The starting design is a 73-residue minibinder that lays two helices against a helical face of its target, a HEAT repeat domain-containing protein from Candidatus Micrarchaeota.

Target sequence: MSSAIGLKKDKLTAELKDADKRIKLARKGDYIALLKFIDNNSVSPEDKYSSILELLKITNSRQVGFRGLEYLISCINSKYSEEERMDRMRTMLKEIISQQLNSPMVRKAALAELETIG

Starting binder sequence: MLTKEQKKKIEVILFILGIGAHFLKLMKEDGESKDELKEFANDIINFYKERGISFSDLSEKAKKILEEFKKLL

Backbone model:
């Protein structure tokens, strides 16, 4: 009986490690797909921006979240004047944090940056 | 010495490093493993290296953040 309890714990631990490994592999694949999408010259910058903004609302990948934010910020920085950039940044960050399906990490990072820029 | 385009790149680097610092803080608060922190630090370092901006040209704030990420490697 005590040996059977130990075996159940060991099996559960192995199953949790396998599930964690699969989640990490799926997130790595999502990141690679984002990189290919960004490098796809057949997609307009406007379509890339809107698609990545929508992706950031739903992603559970930290890597996708960071790279996506980097892309959107770079777009805003290159497109808008110094006077307009902050309002565009605020609007983008607010849109990301409005979605409850976002990864808690991405939502929290967007909120922290919004608070930093005022 | 610095071109207009280089100055824009430096500004982007500062914004992105700032966000990276927010992610790093949150990862540490969530108890992410040292391997996860190292992987993220590699991502940040590679992002910086791809921009072709000399370390000496970065703001002191950006240098500080970048050094924090380098310590994780």
């Amino acid at each position: 009986m005590s040996s059977a309890i130990g075996l159940k714990k060991d099996k559960l631990t192995a199953e949790l490690k396998d599930a964690d490994k699969r989640i990490k592999l799926a997130r790595k694949g999502d990141y690679i797909a984002l990189l290919k999408f960004i490098d796809n010259n057949s997609v307009s910058p406007e379509d890339k921006y809107s698609s990545i903004l929508e992706l950031l609302k739903i992603t559970n990948s930290r890597q996708v979240g960071f790279r996506g934010l980097e892309y959107l910020i770079s777009c805003i920085n290159s497109k808008y004047s110094e006077e307009e950039r902050m309002d565009r940044m605020r609007t983008m960050l607010k849109e990301i944090i409005s979605q409850q399906l976002n990864s808690p990490m991405v939502r929290k990072a967007a909120l922290a940056e919004l608070e930093t820029i005022g | 010495m610095l071109t207009k385009e280089q100055k824009k790149k430096i500004e982007v680097i500062l914004f992105i490093l700032g966000i990276g610092a927010h992610f790093l803080k949150l990862m540490k608060e969530d108890g992410e493993s040292k391997d996860e922190l190292k992987e993220f630090a590699n991502d940040i370092i590679n992002f910086y290296k791809e921009r072709g901006i000399s370390f000496s040209d970065l703001s002191e704030k950006a240098k500080k953040i970048l050094e924090e990420f380098k310590k994780l490697l």

The binder's first helix supplies most of the interface, setting Phe15, Ile16, Ile19, Phe23 and Leu26 against a largely nonpolar strip that includes the target's Phe66, Leu69, Ile73, Met89 and Met105. The second helix helps cover target Phe66. Around this core, binder Glu11, Glu36 and Arg51 form salt bridges with target Arg85, Arg62 and Glu70, respectively.

All structures and binding outcomes described here come from computation, not from experiment. Each round edits the baseline, meaning the best design so far, and is judged against it.

The first round puts tyrosine in place of the binder's Phe47, which rests against target Glu70 from the second helix. Predicted affinity decreases. The variant has no reliably modelled position on the target, so its contacts are unknown, but the added hydroxyl may be hard to accommodate where a plain ring sits.

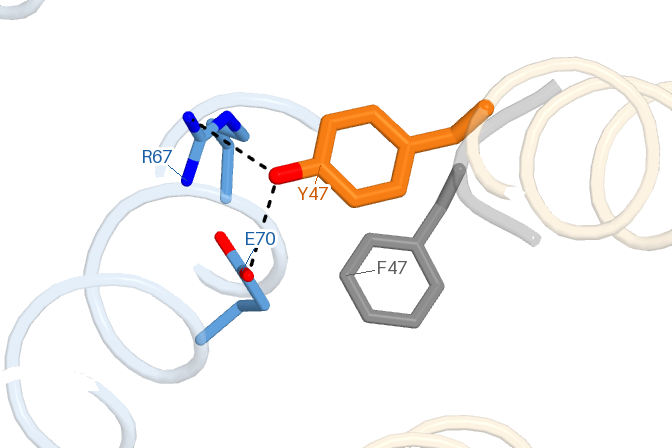
Tyrosine in place of Phe47 near target Arg67 and Glu70, with the old side chain gray, the new one orange and target residues blue. The close-ups each come from a single predicted structure, whose polar contacts are dashed; a bond that most other predictions lack is treated as absent in the text.

Next comes leucine in place of Asp43, a second-helix residue with no consistent target contact. The edit is predicted to destabilize the complex, and no trustworthy binding geometry emerges. With target Arg62 and Gln63 nearby, a nonpolar side chain may be a poor match for the surroundings.

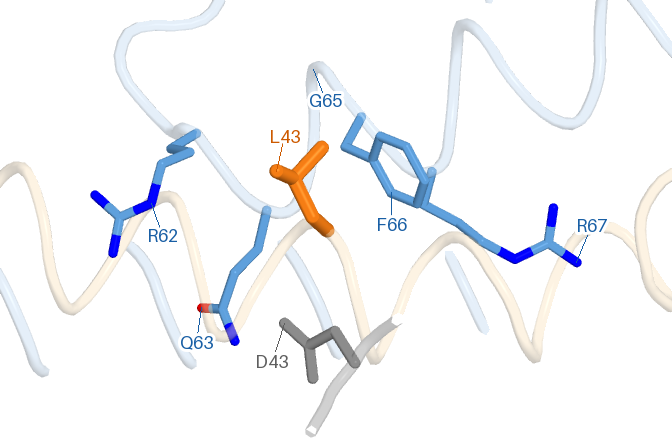
Leucine in place of Asp43, overlaid on the earlier pose, with target Arg62, Gln63 and Phe66.

Round three tries methionine in place of Leu26, which lies against target Met105, Lys108 and Ala109. Here predicted affinity decreases and the placement becomes uncertain. Methionine is also hydrophobic, but its flexible, unbranched chain may fill this patch less snugly.

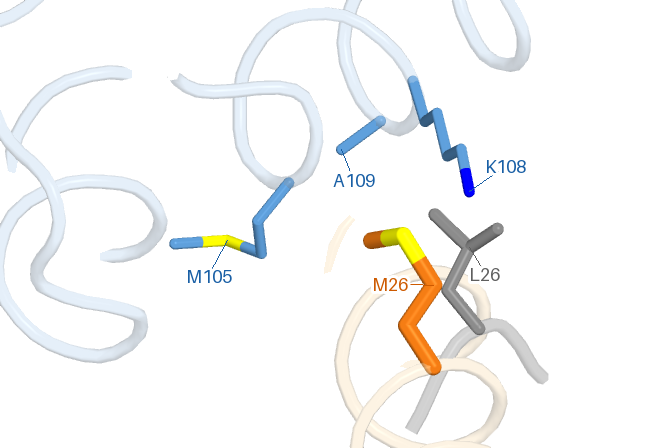
Methionine in place of Leu26 beside target Met105, Lys108 and Ala109.

Arginine in place of Glu36 reverses the charge of the residue paired with target Arg62. This is predicted to destabilize the complex. Although the variant cannot be positioned with confidence, a likely cause is that an attraction becomes a repulsion.

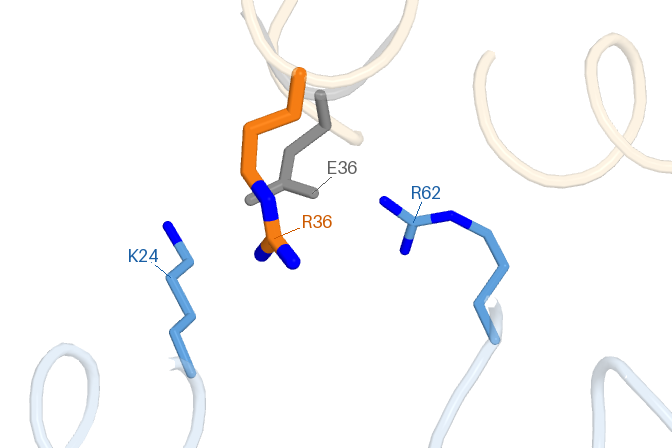
Arginine in place of Glu36, overlaid on the earlier pose, with target Lys24 and Arg62.

The fifth round places arginine in place of Glu39, which only grazes target Gln63. Predicted affinity decreases, with no dependable structure to inspect. So marginal a contact explains little, though added positive charge may be unwelcome near the target's basic residues.

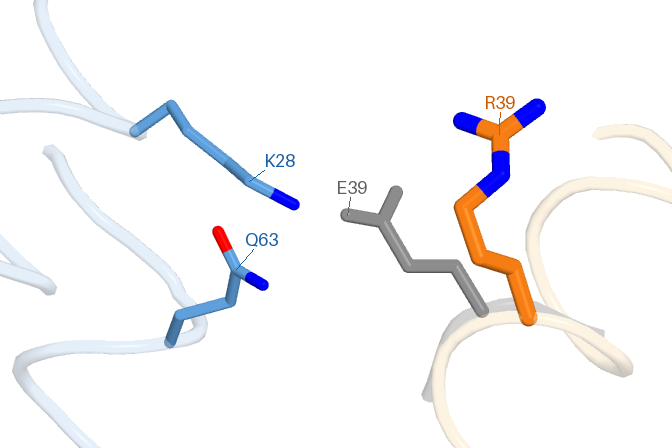
Arginine in place of Glu39, overlaid on the earlier pose, with target Lys28 and Gln63.

On the first helix, tryptophan in place of Glu11 alters the partner of target Arg85. The result is a decrease in predicted affinity and an unresolved binding mode. Tryptophan cannot form the salt bridge, and its bulk may also crowd this end of the interface.

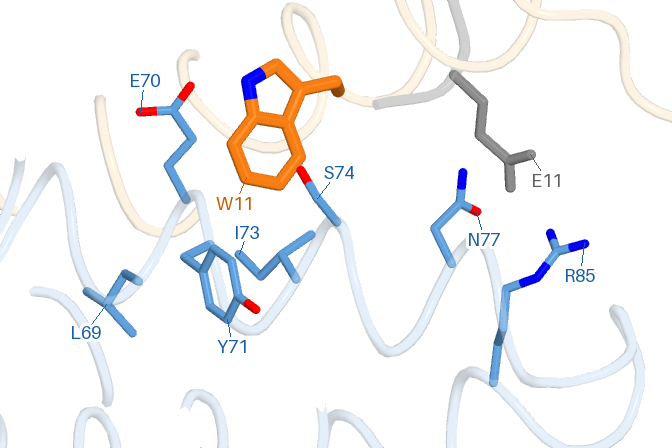
Tryptophan in place of Glu11, overlaid on the earlier pose, with target Ile73, Asn77 and Arg85 among the residues drawn.

Round seven tests histidine in place of Arg51, the residue that pairs with target Glu70. The edit is predicted to destabilize the complex, leaving the binder's position in doubt. Shorter and mostly uncharged at neutral pH, histidine probably cannot sustain that pairing.

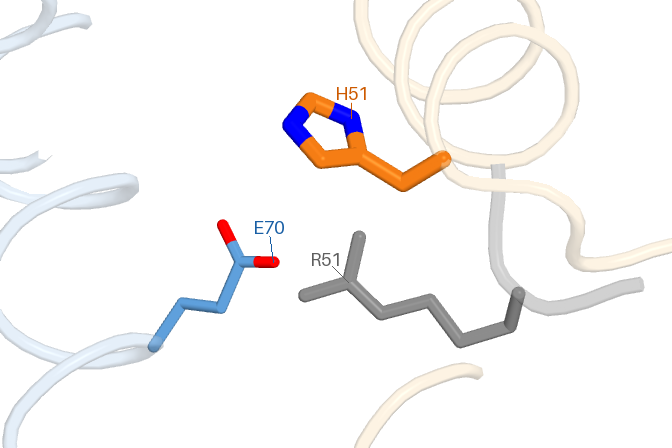
Histidine in place of Arg51, overlaid on the earlier pose, with target Glu70.

The converse exchange follows, with arginine in place of His22, which touches target Ala112 and hydrogen bonds to Glu113. Predicted affinity decreases, and the modelled arrangement is unreliable. Arginine could in principle pair with the glutamate, but the compact ring may fit this spot better than a long chain.

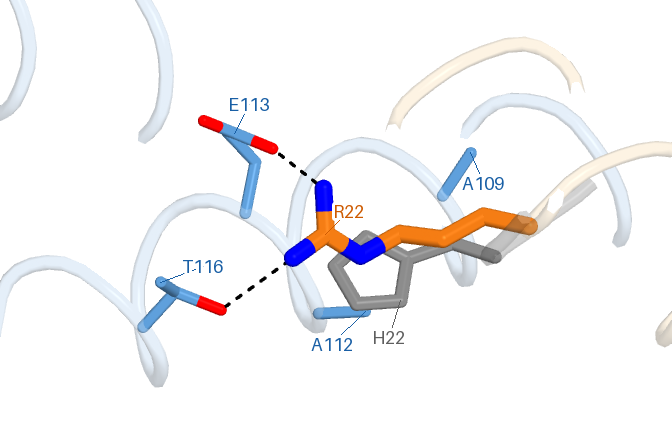
Arginine in place of His22 near target Ala109, Ala112, Glu113 and Thr116.

Round nine introduces valine in place of Phe23, whose ring nestles among target Arg62, Phe66, Leu69, Met105, Val106 and Ala109. A decrease in predicted affinity follows, without a convincing docked structure. The much smaller valine would probably leave this pocket underfilled.

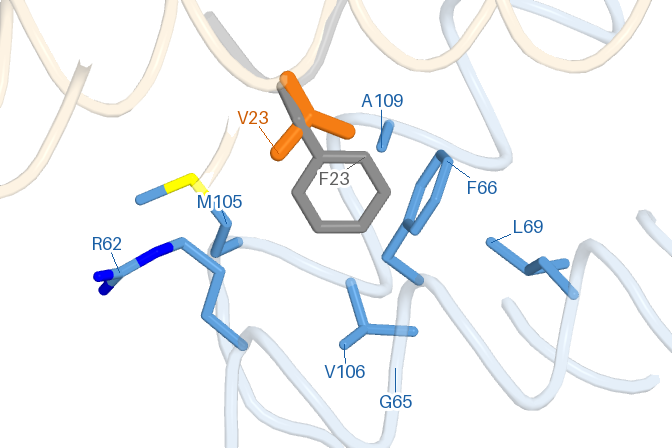
Valine in place of Phe23, overlaid on the earlier pose, with target Phe66, Leu69, Met105 and their neighbours.

The tenth round uses leucine in place of Ile19, a central residue touching target Phe66, Leu69, Ile73 and Glu113. Predicted affinity increases sharply, and this variant becomes the baseline. Leu19 keeps Phe66 and Leu69 but loses the other partners, so added contact does not explain the gain. Leucine branches farther from the backbone and favors helices more than isoleucine does, which may let the first helix seat more comfortably.

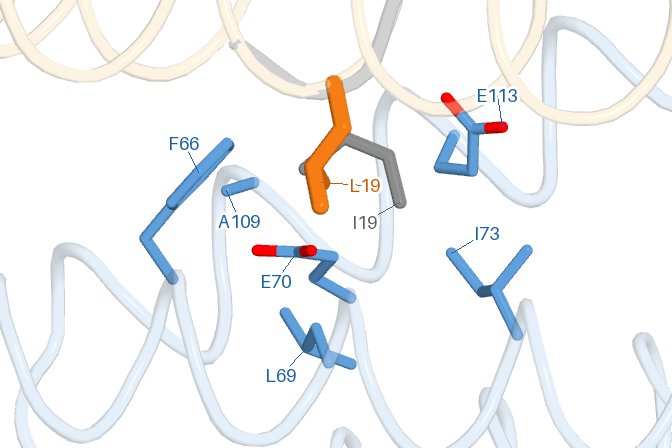
Leucine in place of Ile19 among target Phe66, Leu69, Ile73 and Glu113.

With Leu19 retained, lysine in place of Arg51 revisits the salt bridge to target Glu70. The edit is predicted to destabilize the complex severely, and the binder no longer finds a well-defined position. Since lysine keeps the charge, this result and the histidine one suggest that arginine's reach and broad hydrogen-bonding guanidinium group both matter.

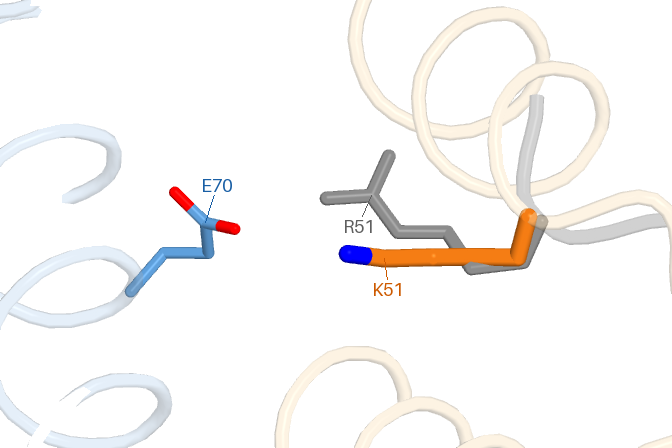
Lysine in place of Arg51 opposite target Glu70.

Round twelve puts methionine in place of Phe15, which contacts target Ile73, Met86 and Met89. Predicted affinity decreases. Met15 still reaches Ile73 and Met89 but misses Met86, and the bridge from binder Glu11 to target Arg85 disappears. A slender chain seems to cover this hydrophobic patch less completely than a ring.

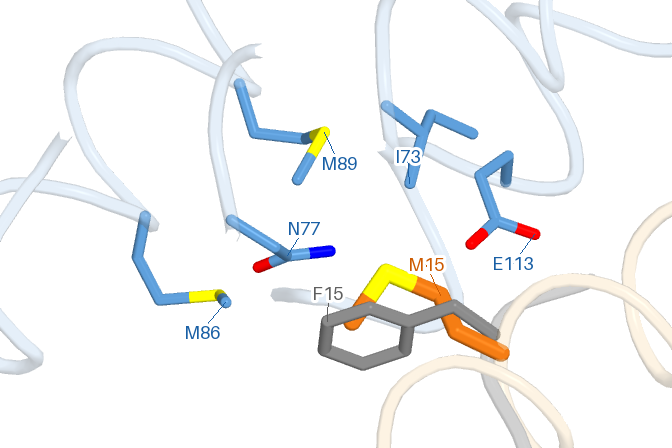
Methionine in place of Phe15 beside target Ile73, Met86 and Met89.

Next is glutamate in place of Asp43, which still has no stable partner on the target. This edit is predicted to stabilize the complex and is carried forward. Glu43 forms a salt bridge with target Arg62 and a hydrogen bond with Gln63, although binder His22 loses a contact with target Ala109. The extra methylene apparently brings the charge within reach, an interaction the earlier leucine could not offer.

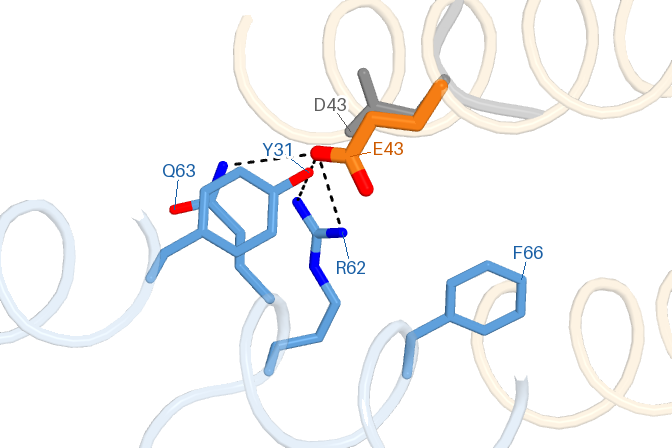
Glutamate in place of Asp43 near target Arg62, Gln63 and Phe66.

Round fourteen tries glutamine in place of Phe15, whose ring now rests on target Met86 and Met89. The complex is predicted to be destabilized. Gln15 touches Ile73 and hydrogen bonds to Asn77 and Glu113, but leaves both methionines. Elsewhere, binder Lys8 gains a hydrogen bond to the target's Asn77 backbone and binder Glu32 pairs with Arg62, while the salt bridges of binder Glu11 and Glu43 and a hydrogen bond from Glu39 to target Gln63 are lost. The new polar contacts appear not to repay these losses and the missing hydrophobic burial.

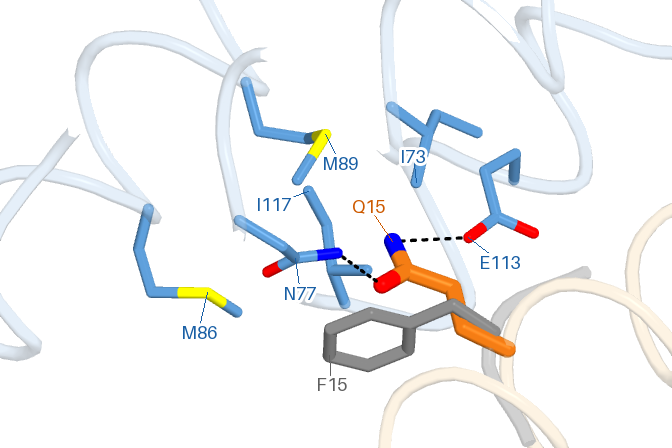
Glutamine in place of Phe15 with target Ile73, Asn77, Met86, Met89 and Glu113.

Arginine in place of Gly18 adds a side chain where the first helix only brushes target Glu113. Predicted affinity increases, and the edit joins Leu19 and Glu43 in the baseline. Arg18 forms a salt bridge with Glu113 and leans on Thr116. Binder Lys8 gains a hydrogen bond to the target's Ser78 backbone and His22 regains Ala109, while Glu39 and Glu43 lose their hydrogen bonds to Gln63. The new charge pair is the likely benefit, and replacing a flexible glycine may also steady the helix.

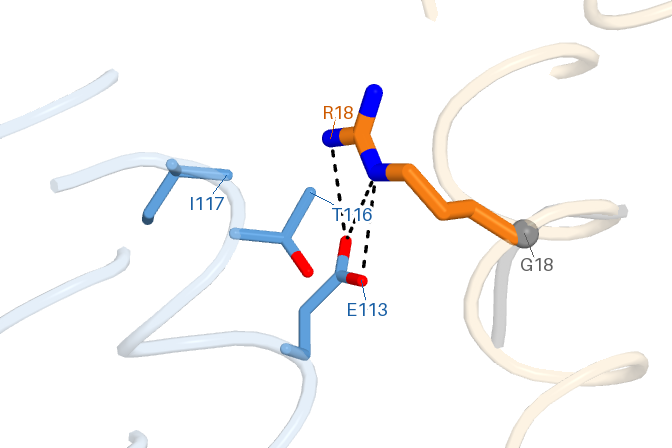
Arginine in place of Gly18 beside target Glu113, Thr116 and Ile117.

Round sixteen applies methionine in place of Phe15 to this baseline, where the ring contacts target Ile73, Met86, Met89, Glu113 and Ile117. Predicted affinity again decreases. Met15 retains only Ile73 and Met89; elsewhere, binder Phe23 picks up target Gly65 and binder Asp30 loses target Met105. The agreement across two backgrounds supports a preference for the broad aromatic ring.

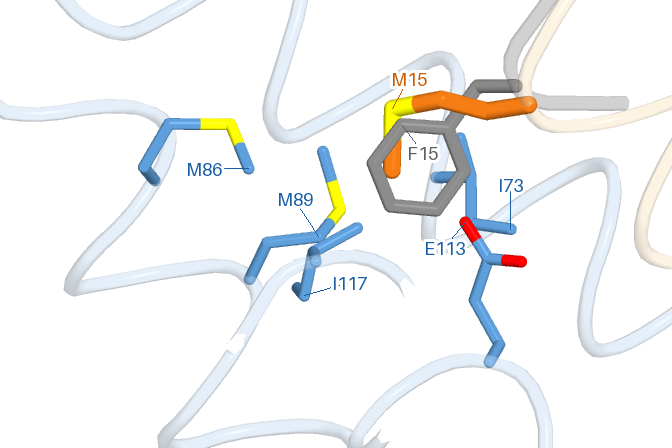
Methionine in place of Phe15 with target Ile73, Met86, Met89, Glu113 and Ile117.

Round seventeen tests arginine in place of Lys8, which makes backbone-mediated hydrogen bonds with target Asn77 and Ser78. Predicted affinity is essentially unchanged, so lysine stays. Arg8 lies against Asn77 and bonds to the backbone of Asn77 and Tyr80, and binder Glu43 gains contact with target Phe66. The new arginine also approaches target Arg85, and repulsion between them may cancel any benefit.

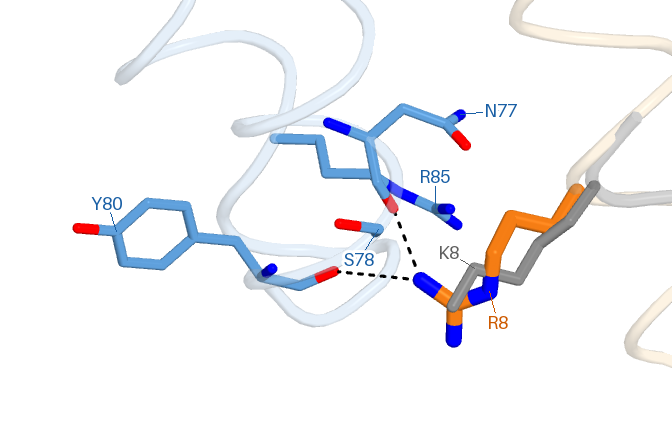
Arginine in place of Lys8 near target Asn77, Ser78, Tyr80 and Arg85.

The best design overall is thus the one from round fifteen, with arginine in place of Gly18, leucine in place of Ile19 and glutamate in place of Asp43. Its interface is modelled with confidence, and its predicted affinity is far higher than that of the starting design.

Final binder sequence: MLTKEQKKKIEVILFILRLGAHFLKLMKEDGESKDELKEFANEIINFYKERGISFSDLSEKAKKILEEFKKLL

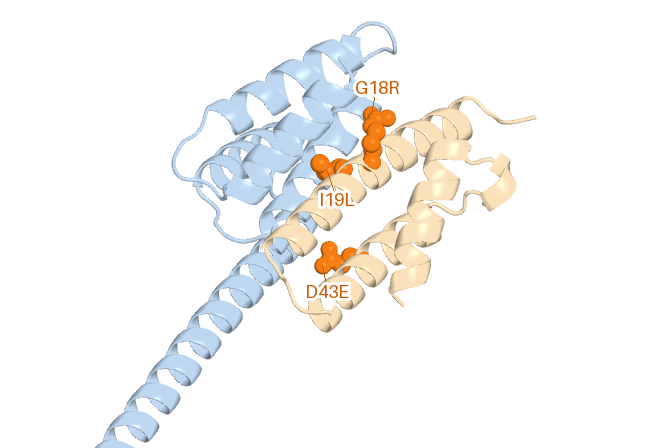
The whole final complex, with the target pale blue, the binder pale orange and the side chains that differ from the start shown as orange spheres.

For this target, the predictions favor a helix with closely fitted hydrophobic side chains: phenylalanine at binder position 15 over target Ile73, Met86 and Met89, leucine at 19 on Phe66 and Leu69, phenylalanine at 23 in the adjoining pocket, and leucine at 26 by Met105. Binder Ile16, Phe40 and Ile44, none of them varied, also cover target Phe66, and phenylalanine is preferred to tyrosine at 47. At the rim, the predictions favor complementary charges with enough reach: glutamates at 11 and 43 for target Arg85 and Arg62, and arginines at 18 and 51 for target Glu113 and Glu70, with histidine kept at 22. They disfavor smaller, more flexible or polar replacements in the core, positive charge at binder positions 36 and 39, and shorter substitutes for Arg51, even one of the same charge.